Interviewer: What stands out on the face of the GIY-YIG nuclease family protein you are targeting, from Cyanophyceae?

Designer: A tryptophan, on a helix that also carries acidic residues. A loop with an arginine lies nearby. Nothing here comes from a lab: the structures are computed, and each effect is called from a structure prediction model's interface score.

Interviewer: Here are the two chains.

Target: MTDSLQQEARAILDRLAFTPFEDCQPLSREFEHVPGRVGLYAFRHRTEELLYIGKAKNLRDRLRGGHKAFLWGWLDRYDPDDVRIAFVTINQWQRPGLSYELETLILQATHPPYNVKIPREL

Starting binder: MRTLEEKLESFKNYGLRNGPDARDLAFDYIDYKRDEAEESPNPEEELAIVDRVEREFRREAAALARAAAA

The predicted pose of the binder on its target:
């Protein structure tokens, strides 16, 4: 379990943080090409790398909702051409809380600048 | 630190460059900044900036729509 969880977290981190920027999803209103599934997502910046990581029960709905109030208040600081989205769907059937466990491990490994509250385990 | 005008221009240009879905996002951004300007300490000045950028954006977006329909 722990070894498998760490391996899955590493694979997800690789996709969120190291998918080439040019292959990440551009900002849009509808995010039609993002699946409506459980998963993790990252706001990526062309030169500052990884800005923020989150989890969602529905990736598409989470990303569509952000633009209404610009819930990511820090996003306003950047040219939209320089920000894209990487995402990974998660097979939640494996066990309850899997997305939380994976998010926690990834946040602890990366400390993205706009994730203000990161679970701590010393 | 980017100014209000610089922020509005970047989203306008993004919307004009990246298709109708991005254009709709840019309109939503302008509405968001208008709401913010209305509550600011100097709403007359900020709303004038928002109004000017919106007029430019609407003019350019309409030109794109006409070109696409032709």
């Amino acid at each position: 379990m722990t070894d498998s969880l760490q391996q899955e977290a590493r694979a997800i981190l690789d996709r969120l943080a190291f998918t080439p920027f040019e292959d990440c999803q551009p900002l849009s209103r509808e995010f039609e090409h993002v699946p409506g599934r459980v998963g993790l997502y990252a706001f990526r910046h062309r030169t500052e790398e990884l800005l923020y990581i989150g989890k969602a029960k529905n990736l598409r709905d989470r990303l569509r909702g952000g633009h209404k109030a610009f819930l990511w208040g820090w996003l306003d600081r950047y040219d939209p051409d320089d920000v894209r989205i990487a995402f990974v769907t998660i097979n939640q059937w494996q066990r309850p809380g899997l997305s939380y466990e994976l998010e926690t491990l990834i946040l602890q490994a990366t400390h993205p600048p706009y994730n203000v509250k990161i679970p701590r385990e010393l | 630190m980017r100014t209000l005008e610089e922020k509005l221009e970047s989203f306008k240009n993004y919307g004009l460059r990246n298709g109708p879905d991005a254009r709709d996002l840019a309109f939503d951004y302008i509405d968001y900044k208008r709401d913010e300007a209305e509550e600011s300490p100097n709403p007359e000045e900020e709303l004038a900036i928002v109004d000017r950028v919106e007029r430019e954006f609407r003019r350019e977006a309409a030109a794109l729509a006409r070109a696409a329909a032709a």

Interviewer: Where does the starting binder sit?

Designer: The tryptophan is Trp72. Binder Lys7 and Lys33 pair with target Asp76 on the same helix, and Arg17 pairs with target Asp81. Arg2 hydrogen-bonds to the backbone of target Asp76 and Tyr78. On helix 2, Asp21, Leu25 and Asp28 meet the target loop around Ser28 and Arg29. This is the first baseline.

Interviewer: The first mutant carries p.Lys7His and p.Tyr14Thr on helix 1, and p.Leu25Met on helix 2. What happens?

Designer: Predicted affinity is far lower, and the baseline stays. Lys7 pairs with target Asp76, Tyr14 covers target Leu27, Pro80 and Asp81, and Leu25 packs against the Leu27 loop. With all three swaps, the model finds no reliable bound arrangement. Small Thr14 probably covers too little, but the swaps can't be separated.

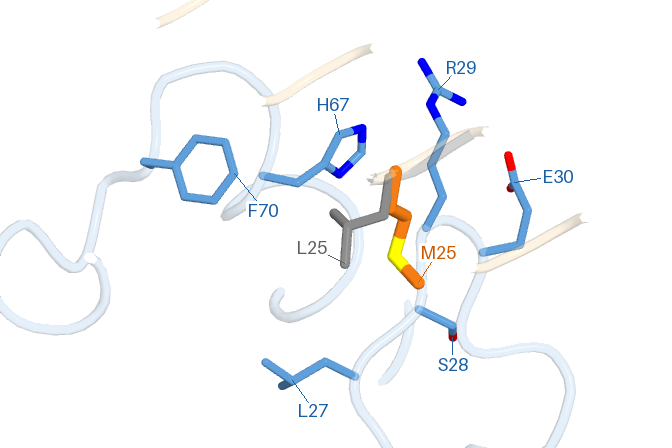
p.Leu25Met laid onto the earlier design's pose, with the old side chain gray, the new one orange and target residues including Leu27, Ser28 and Arg29 blue. Here and below, any dashes link polar atoms that lie close in one sampled model; the text counts only contacts that most of the models share.

Interviewer: Next, p.Arg2His in the leading loop, p.Phe11Ile on helix 1 and p.Asp28Gln on helix 2?

Designer: Far lower predicted affinity again, so the baseline holds. Arg2 loses its footing on the target backbone, Phe11 its packing on Pro80, and Asp28 its salt bridge with target Arg29, as no dependable pose remains. Gln28 is neutral, so it can't replace that charge pairing, which may be part of the cost.

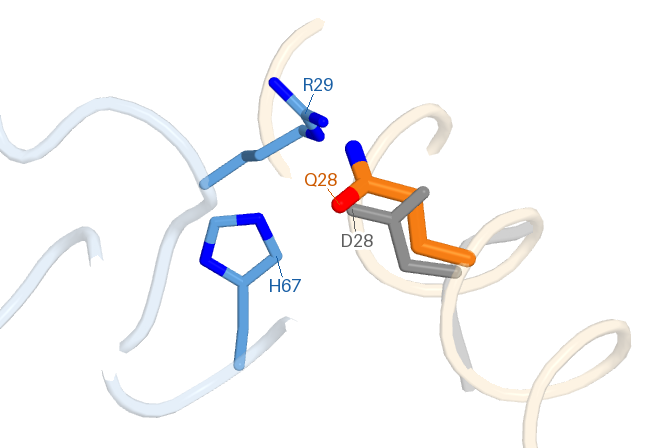
p.Asp28Gln laid onto the earlier design's pose, near target Arg29 and His67.

Interviewer: And p.Ser10Val, p.Phe11Leu and p.Asn18His, all on helix 1?

Designer: This mutant also falls far below the baseline in predicted affinity, and it is dropped. Ser10 and Asn18 make only slight contact with the target beforehand, while Phe11 packs on Pro80. The bound pose becomes unreliable. Losing the aromatic ring at 11 is a plausible reason, though not an isolated one.

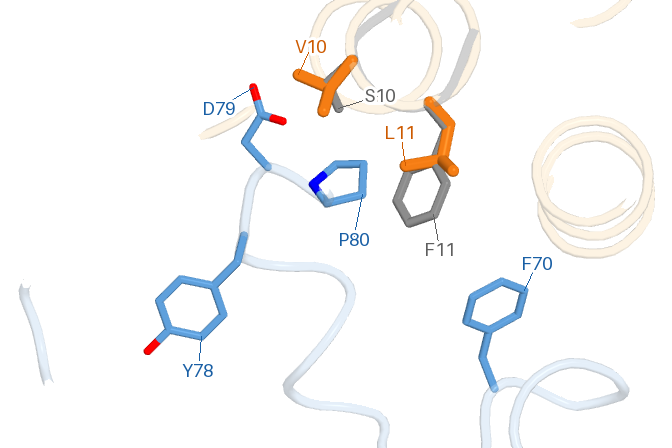
p.Phe11Leu and p.Ser10Val laid onto the earlier design's pose, with target Phe70, Tyr78, Asp79 and Pro80.

Interviewer: What about p.Arg2Leu, p.Ser10Asn and p.Lys33Phe?

Designer: Predicted affinity is far lower, and the baseline is unchanged. Arg2 holds the target backbone at Asp76 and Tyr78, and Lys33 pairs with Asp76. Leu2 and Phe33 are both uncharged, so two basic groups vanish beside an acidic patch. That likely contributes to the loss of a credible pose.

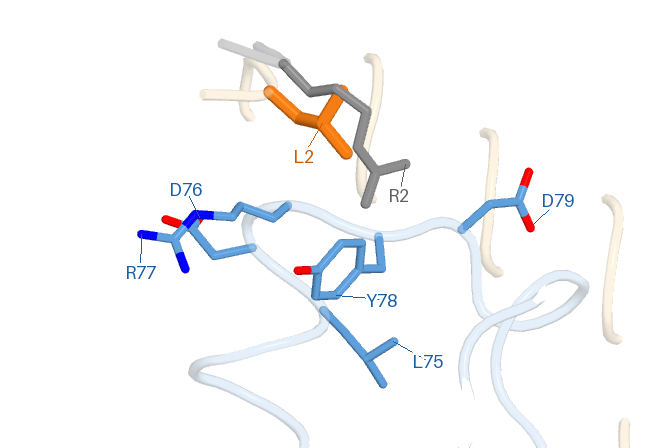
p.Arg2Leu beside target Leu75, Asp76, Arg77, Tyr78 and Asp79.

Interviewer: Now two glycines, p.Ser10Gly on helix 1 and p.Asp21Gly on helix 2?

Designer: Lower predicted affinity, though not drastically so, and the baseline stays. Asp21 bonds to target Ser28 and to the backbone of Arg29 and Glu30, yet its charge sits close to Glu30's. Gly21 keeps only a backbone-to-backbone bond with Arg29. Binder Asp28 also stops packing on Arg29. The contacts don't settle which swap costs more.

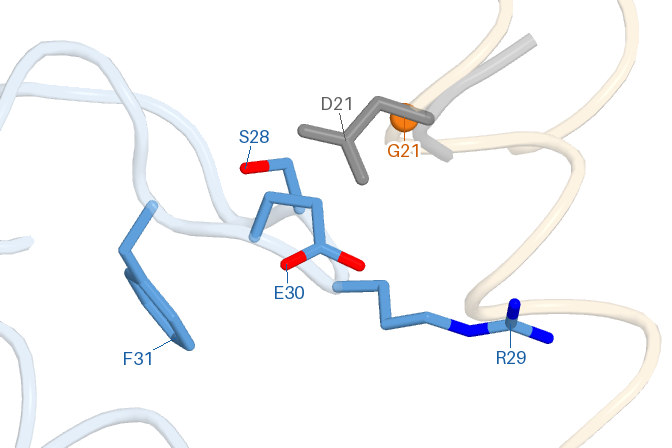
p.Asp21Gly beside target Ser28, Arg29, Glu30 and Phe31.

Interviewer: Then p.Tyr14His on helix 1 with p.Asp24Leu on helix 2?

Designer: Predicted affinity is higher, and both swaps carry forward into a new baseline. His14 keeps Tyr14's packing on Leu27, Pro80 and Asp81 and its bond to the backbone of Leu27, and adds a hydrogen bond to Asp81. Leu24 still packs on target Arg29, as Asp24 did. The extra polar link at 14 may help, but the pair is untested separately.

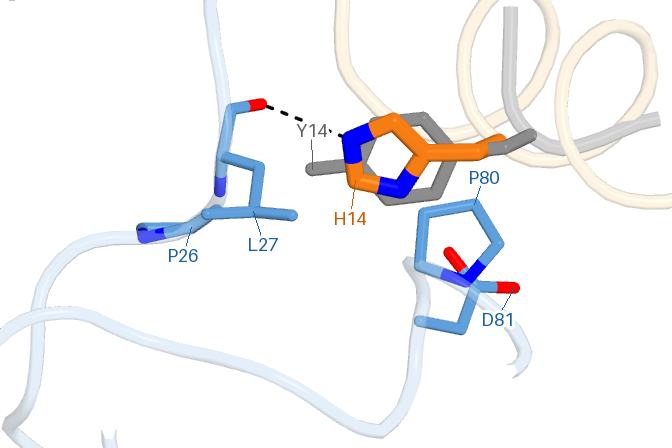
p.Tyr14His beside target Pro26, Leu27, Pro80 and Asp81.

Interviewer: On that baseline, p.Phe11Tyr, p.Leu25Glu and p.Tyr32Met?

Designer: Far lower predicted affinity, so none is kept. Phe11, Leu25 and Tyr32 all pack on Trp72 in this baseline, and all three replacements lose it. Tyr11 keeps Pro80, Glu25 keeps Ser28 and Arg29 and reaches the backbone of Lys68, and Met32 moves to His67 and Phe70. The shared loss of nonpolar contact with Trp72 is the likeliest reason.

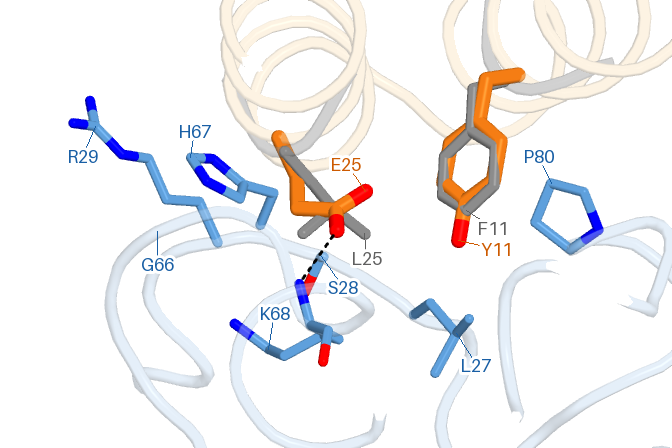
p.Leu25Glu and p.Phe11Tyr, with target residues including Leu27, Arg29, His67, Lys68 and Pro80.

Interviewer: How does p.Ser10Leu with p.Asp21His do?

Designer: It drops far below the baseline in predicted affinity. Leu10 still packs on target Asp79, as Ser10 does. His21 gives up Asp21's side-chain contacts with Ser28 and Arg29 for packing and a hydrogen bond at Glu32. Arg2 also loses its bond to the backbone of Tyr78. These changes don't fully explain so large a fall.

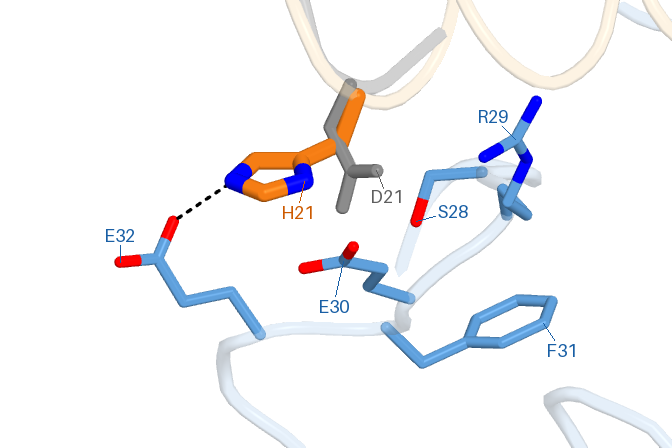
p.Asp21His beside target Ser28, Arg29, Glu30, Phe31 and Glu32.

Interviewer: Next, p.Ser10Gly and p.Phe11Trp on helix 1, with p.Asp35Glu on helix 2?

Designer: Predicted affinity is higher, and all three swaps join the baseline. Trp11 keeps Pro80 and trades Trp72 for Leu71. Gly10 makes only faint contact, and residue 35 has no steady contact before or after. Asn18 now packs on Pro26, although His14 loses its contacts with Asp81. The larger aromatic surface at 11 may help, but it isn't isolated.

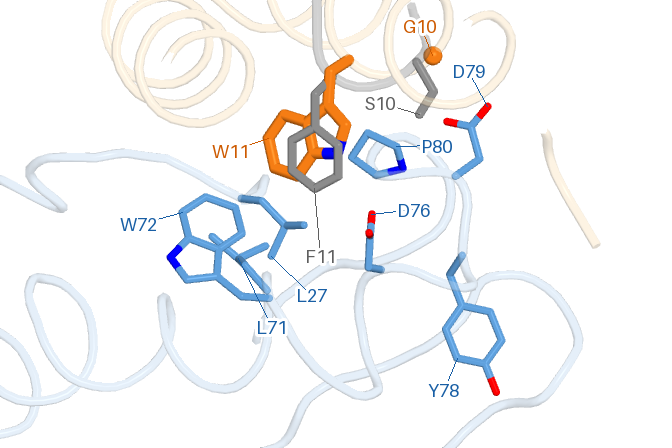
p.Phe11Trp and p.Ser10Gly, with target residues including Leu71, Trp72, Asp79 and Pro80.

Interviewer: What follows from p.Arg2Glu and p.Leu24Ile?

Designer: Far lower predicted affinity, and the baseline stands. Ile24 packs on target Arg29 just as Leu24 does, whereas Glu2 has no steady contact where Arg2 bonds to the backbone of Asp76 and Tyr78. A negative side chain near Asp76 and Asp79 probably meets repulsion. His14 regains Asp81, without rescuing the mutant.

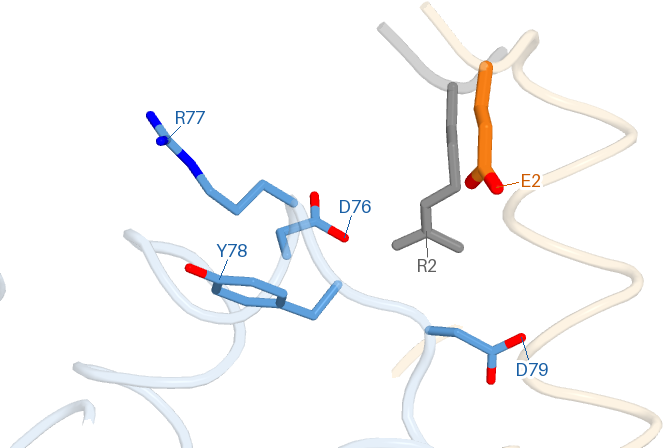
p.Arg2Glu beside target Asp76, Arg77, Tyr78 and Asp79.

Interviewer: And p.Tyr29Phe on helix 2, with p.Glu46Asp and p.Arg55Ala on helix 3?

Designer: Predicted affinity is lower, so the baseline is kept. Phe29 still packs on Trp72 but loses Tyr29's packing and hydrogen bond at Asp76. The helix 3 residues have no steady target contact either way. Removing the hydroxyl is therefore the likeliest cause, though the other swaps could act indirectly.

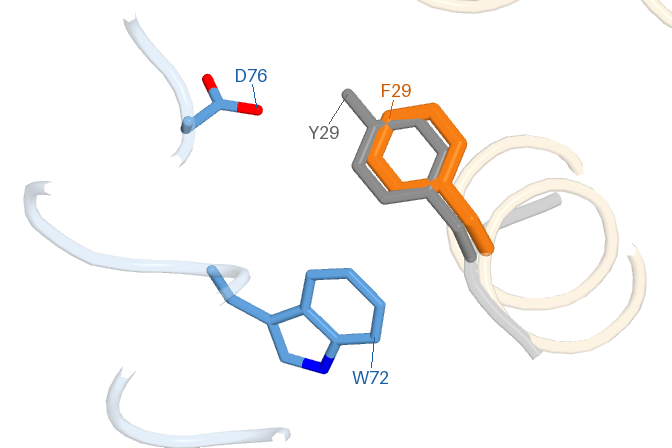
p.Tyr29Phe beside target Trp72 and Asp76.

Interviewer: Would p.Arg2Ile with p.Ala22Ser be any different?

Designer: That mutant has lower predicted affinity too, and is set aside. Ile2 only grazes Arg77, losing both backbone bonds. Ser22 gains a bond to the backbone of Leu27, and Lys7 picks up bonds to the backbone of Asp76 and Tyr78. Nonpolar Ile2 can't supply Arg2's hydrogen bonds, which probably outweighs those gains.

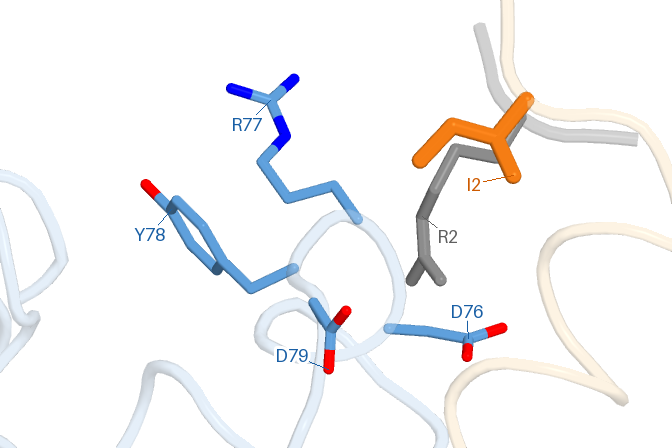
p.Arg2Ile beside target Asp76, Arg77, Tyr78 and Asp79.

Interviewer: Try p.Arg2Lys, p.Trp11Tyr and p.Leu25Met together?

Designer: Far lower, in predicted affinity, than the baseline. Lys2 stays positive but only grazes the target, without Arg2's backbone bonds. Tyr11 keeps Pro80 and loses Leu71. Met25 retains every packing contact of Leu25. The weakened positions 2 and 11 are the likelier sources, with no way to divide the blame.

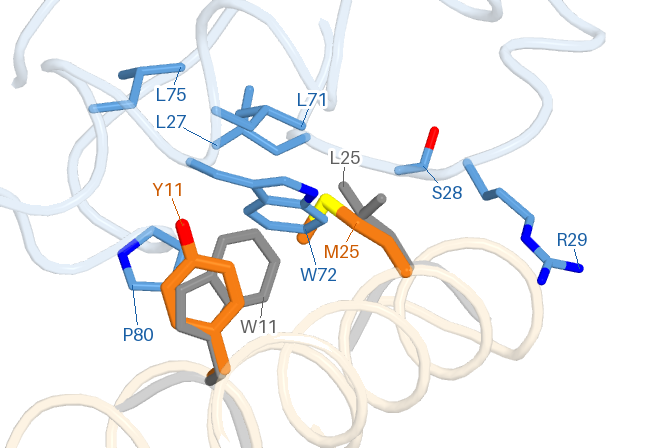
p.Leu25Met and p.Trp11Tyr, with target residues including Leu27, Arg29, Leu71, Trp72 and Pro80.

Interviewer: p.Arg2Lys again, now with p.Asn18His?

Designer: Lower predicted affinity, and no change to the baseline. Lys2 again makes only glancing contact. His18 keeps Pro26 and its bond to Asp81 but loses the one to target Arg84. Positive charge alone doesn't seem enough at position 2, though His18 may share the cost.

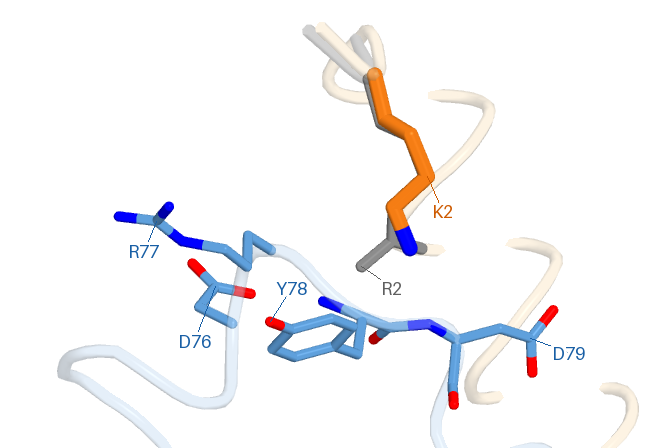
p.Arg2Lys beside target Asp76, Arg77, Tyr78 and Asp79.

Interviewer: Then p.Arg17Gln on helix 1, with p.Leu25Phe and p.Tyr32Trp on helix 2?

Designer: Predicted affinity comes out far lower, and the swaps are discarded. Gln17 is neutral, so the salt bridge with Asp81 goes, a probable part of the loss. Phe25 exchanges Leu71 for Trp72, and Trp32 keeps Trp72 while adding Asp76. More aromatic contact doesn't rescue this combination.

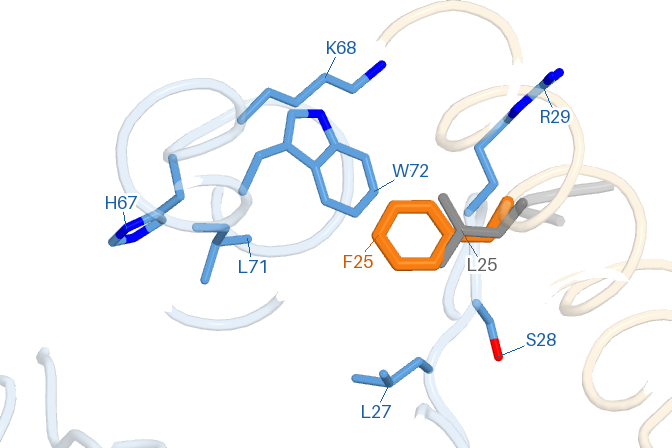
p.Leu25Phe, with target residues including Leu27, Arg29, His67, Leu71 and Trp72.

Interviewer: Now p.Asp21Gly returns, with p.Arg23Trp on helix 2 and p.Ala61Val on helix 3?

Designer: Predicted affinity is higher, and all three swaps enter the baseline. Gly21 again keeps just the backbone-to-backbone bond with target Arg29, while residues 23 and 61 have no steady target contact. Trp11 gains Leu75, His14 gains Pro26, and Arg2 gains the backbone of Arg77. Removing Asp21's charge near Glu30 may help, but the same swap accompanies a drop earlier, so its own effect stays unclear.

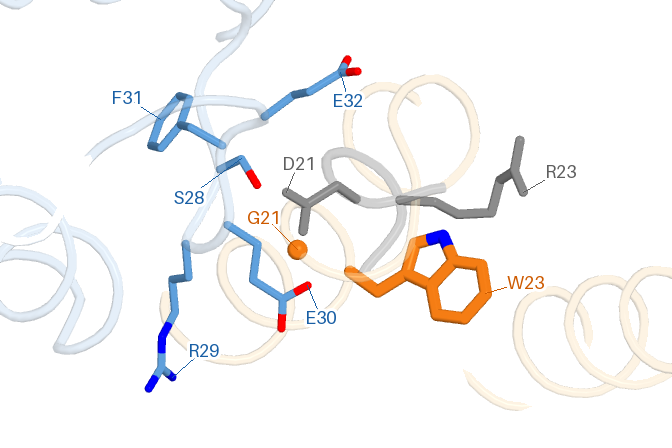
p.Asp21Gly and p.Arg23Trp, with target Ser28, Arg29, Glu30, Phe31 and Glu32.

Interviewer: What if p.Gly21Asp reverses that, alongside p.Leu25Phe and p.Tyr29Arg?

Designer: Far lower predicted affinity, so the baseline keeps Gly21. The model loses any trustworthy pose, and with it Leu25's packing on the loop and Trp72, and Tyr29's contacts with Trp72 and Asp76. Arg29 could attract Asp76 but lacks Tyr29's aromatic ring for Trp72, one possible reason among three swaps.

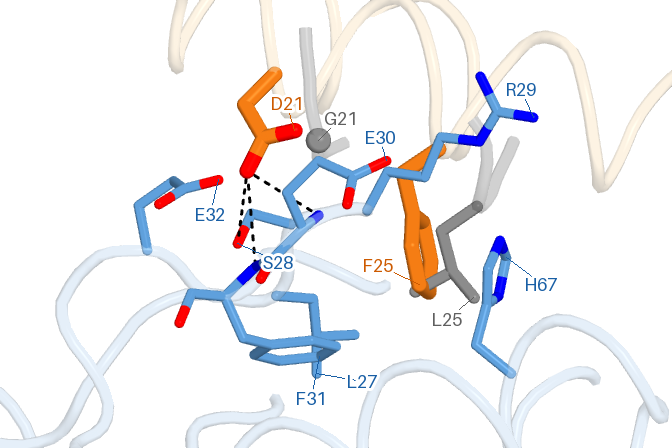
p.Leu25Phe and p.Gly21Asp, with target residues including Leu27, Arg29, Glu30, His67 and Trp72.

Interviewer: And p.Asn18Val, p.Gly21Tyr and p.Tyr29Phe?

Designer: Again predicted affinity is far lower, with no convincing bound pose. Asn18 packs on Pro26, Gly21 bonds backbone to backbone with target Arg29, and Tyr29 serves both Trp72 and Asp76. Phe29 can't make the hydrogen bond to Asp76, which probably contributes; the shares of Val18 and Tyr21 are unknown.

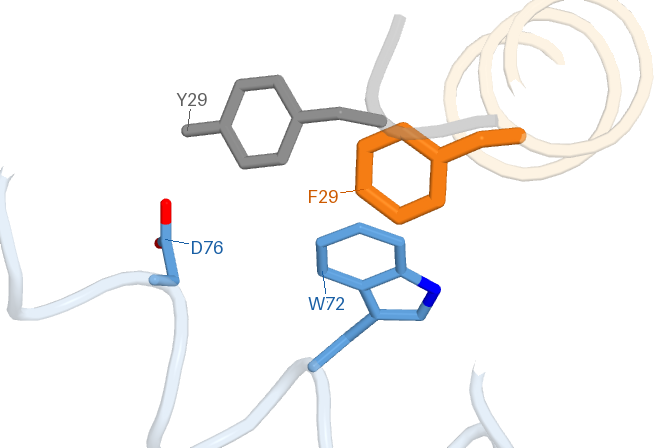
p.Tyr29Phe laid onto the earlier design's pose, beside target Trp72 and Asp76.

Interviewer: Which design leads overall?

Designer: The baseline with Gly10, Trp11, His14, Gly21, Trp23, Leu24, Glu35 and Val61. Its predicted affinity is far higher than the starting binder's.

Final binder: MRTLEEKLEGWKNHGLRNGPGAWLLAFDYIDYKREEAEESPNPEEELAIVDRVEREFRREVAALARAAAA

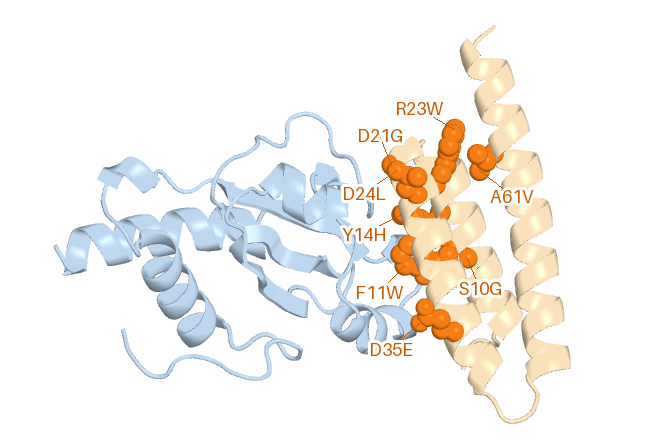
The whole final complex, target pale blue and binder pale orange, with side chains that differ from the start as orange spheres.

Interviewer: So what does this target want from a binder?

Designer: The predictions favor an aromatic and nonpolar core around Trp72, ringed by basic groups for the acids. Trp11, Leu25, Tyr29 and Tyr32 all pack on Trp72 in the final model. At 11, Trp looks best, while Ile, Leu and Tyr appear only in losing combinations. At 25, Leu is the safe choice: Glu, Phe and Met all sit in losing mutants, though Met keeps the contacts when a pose survives. Position 29 wants an aromatic ring with a hydroxyl, for Trp72 and Asp76 together.

Interviewer: And the charges?

Designer: Keep Arg2, whose side chain holds the backbone of Asp76, Arg77 and Tyr78. His, Leu, Glu, Ile and Lys all fail to improve on it, always with companions. Lys7 and Lys33 suit Asp76, Arg17 suits Asp81, and binder Asp28 suits target Arg29; neutral or weakly basic replacements there appear only in losing mutants. His14 serves Leu27, Pro80 and Asp81.

Interviewer: What should a designer avoid?

Designer: Acidic side chains near Asp76, and swaps that strip nonpolar cover from Trp72. Binder Glu36 already sits close to Asp76 with like charge, an untested spot to revisit. At 21, Gly leads in the final background, but its record is mixed. The gains at 14, 11 and 21 all arrive with other swaps, so their individual worth remains a prediction still to be separated.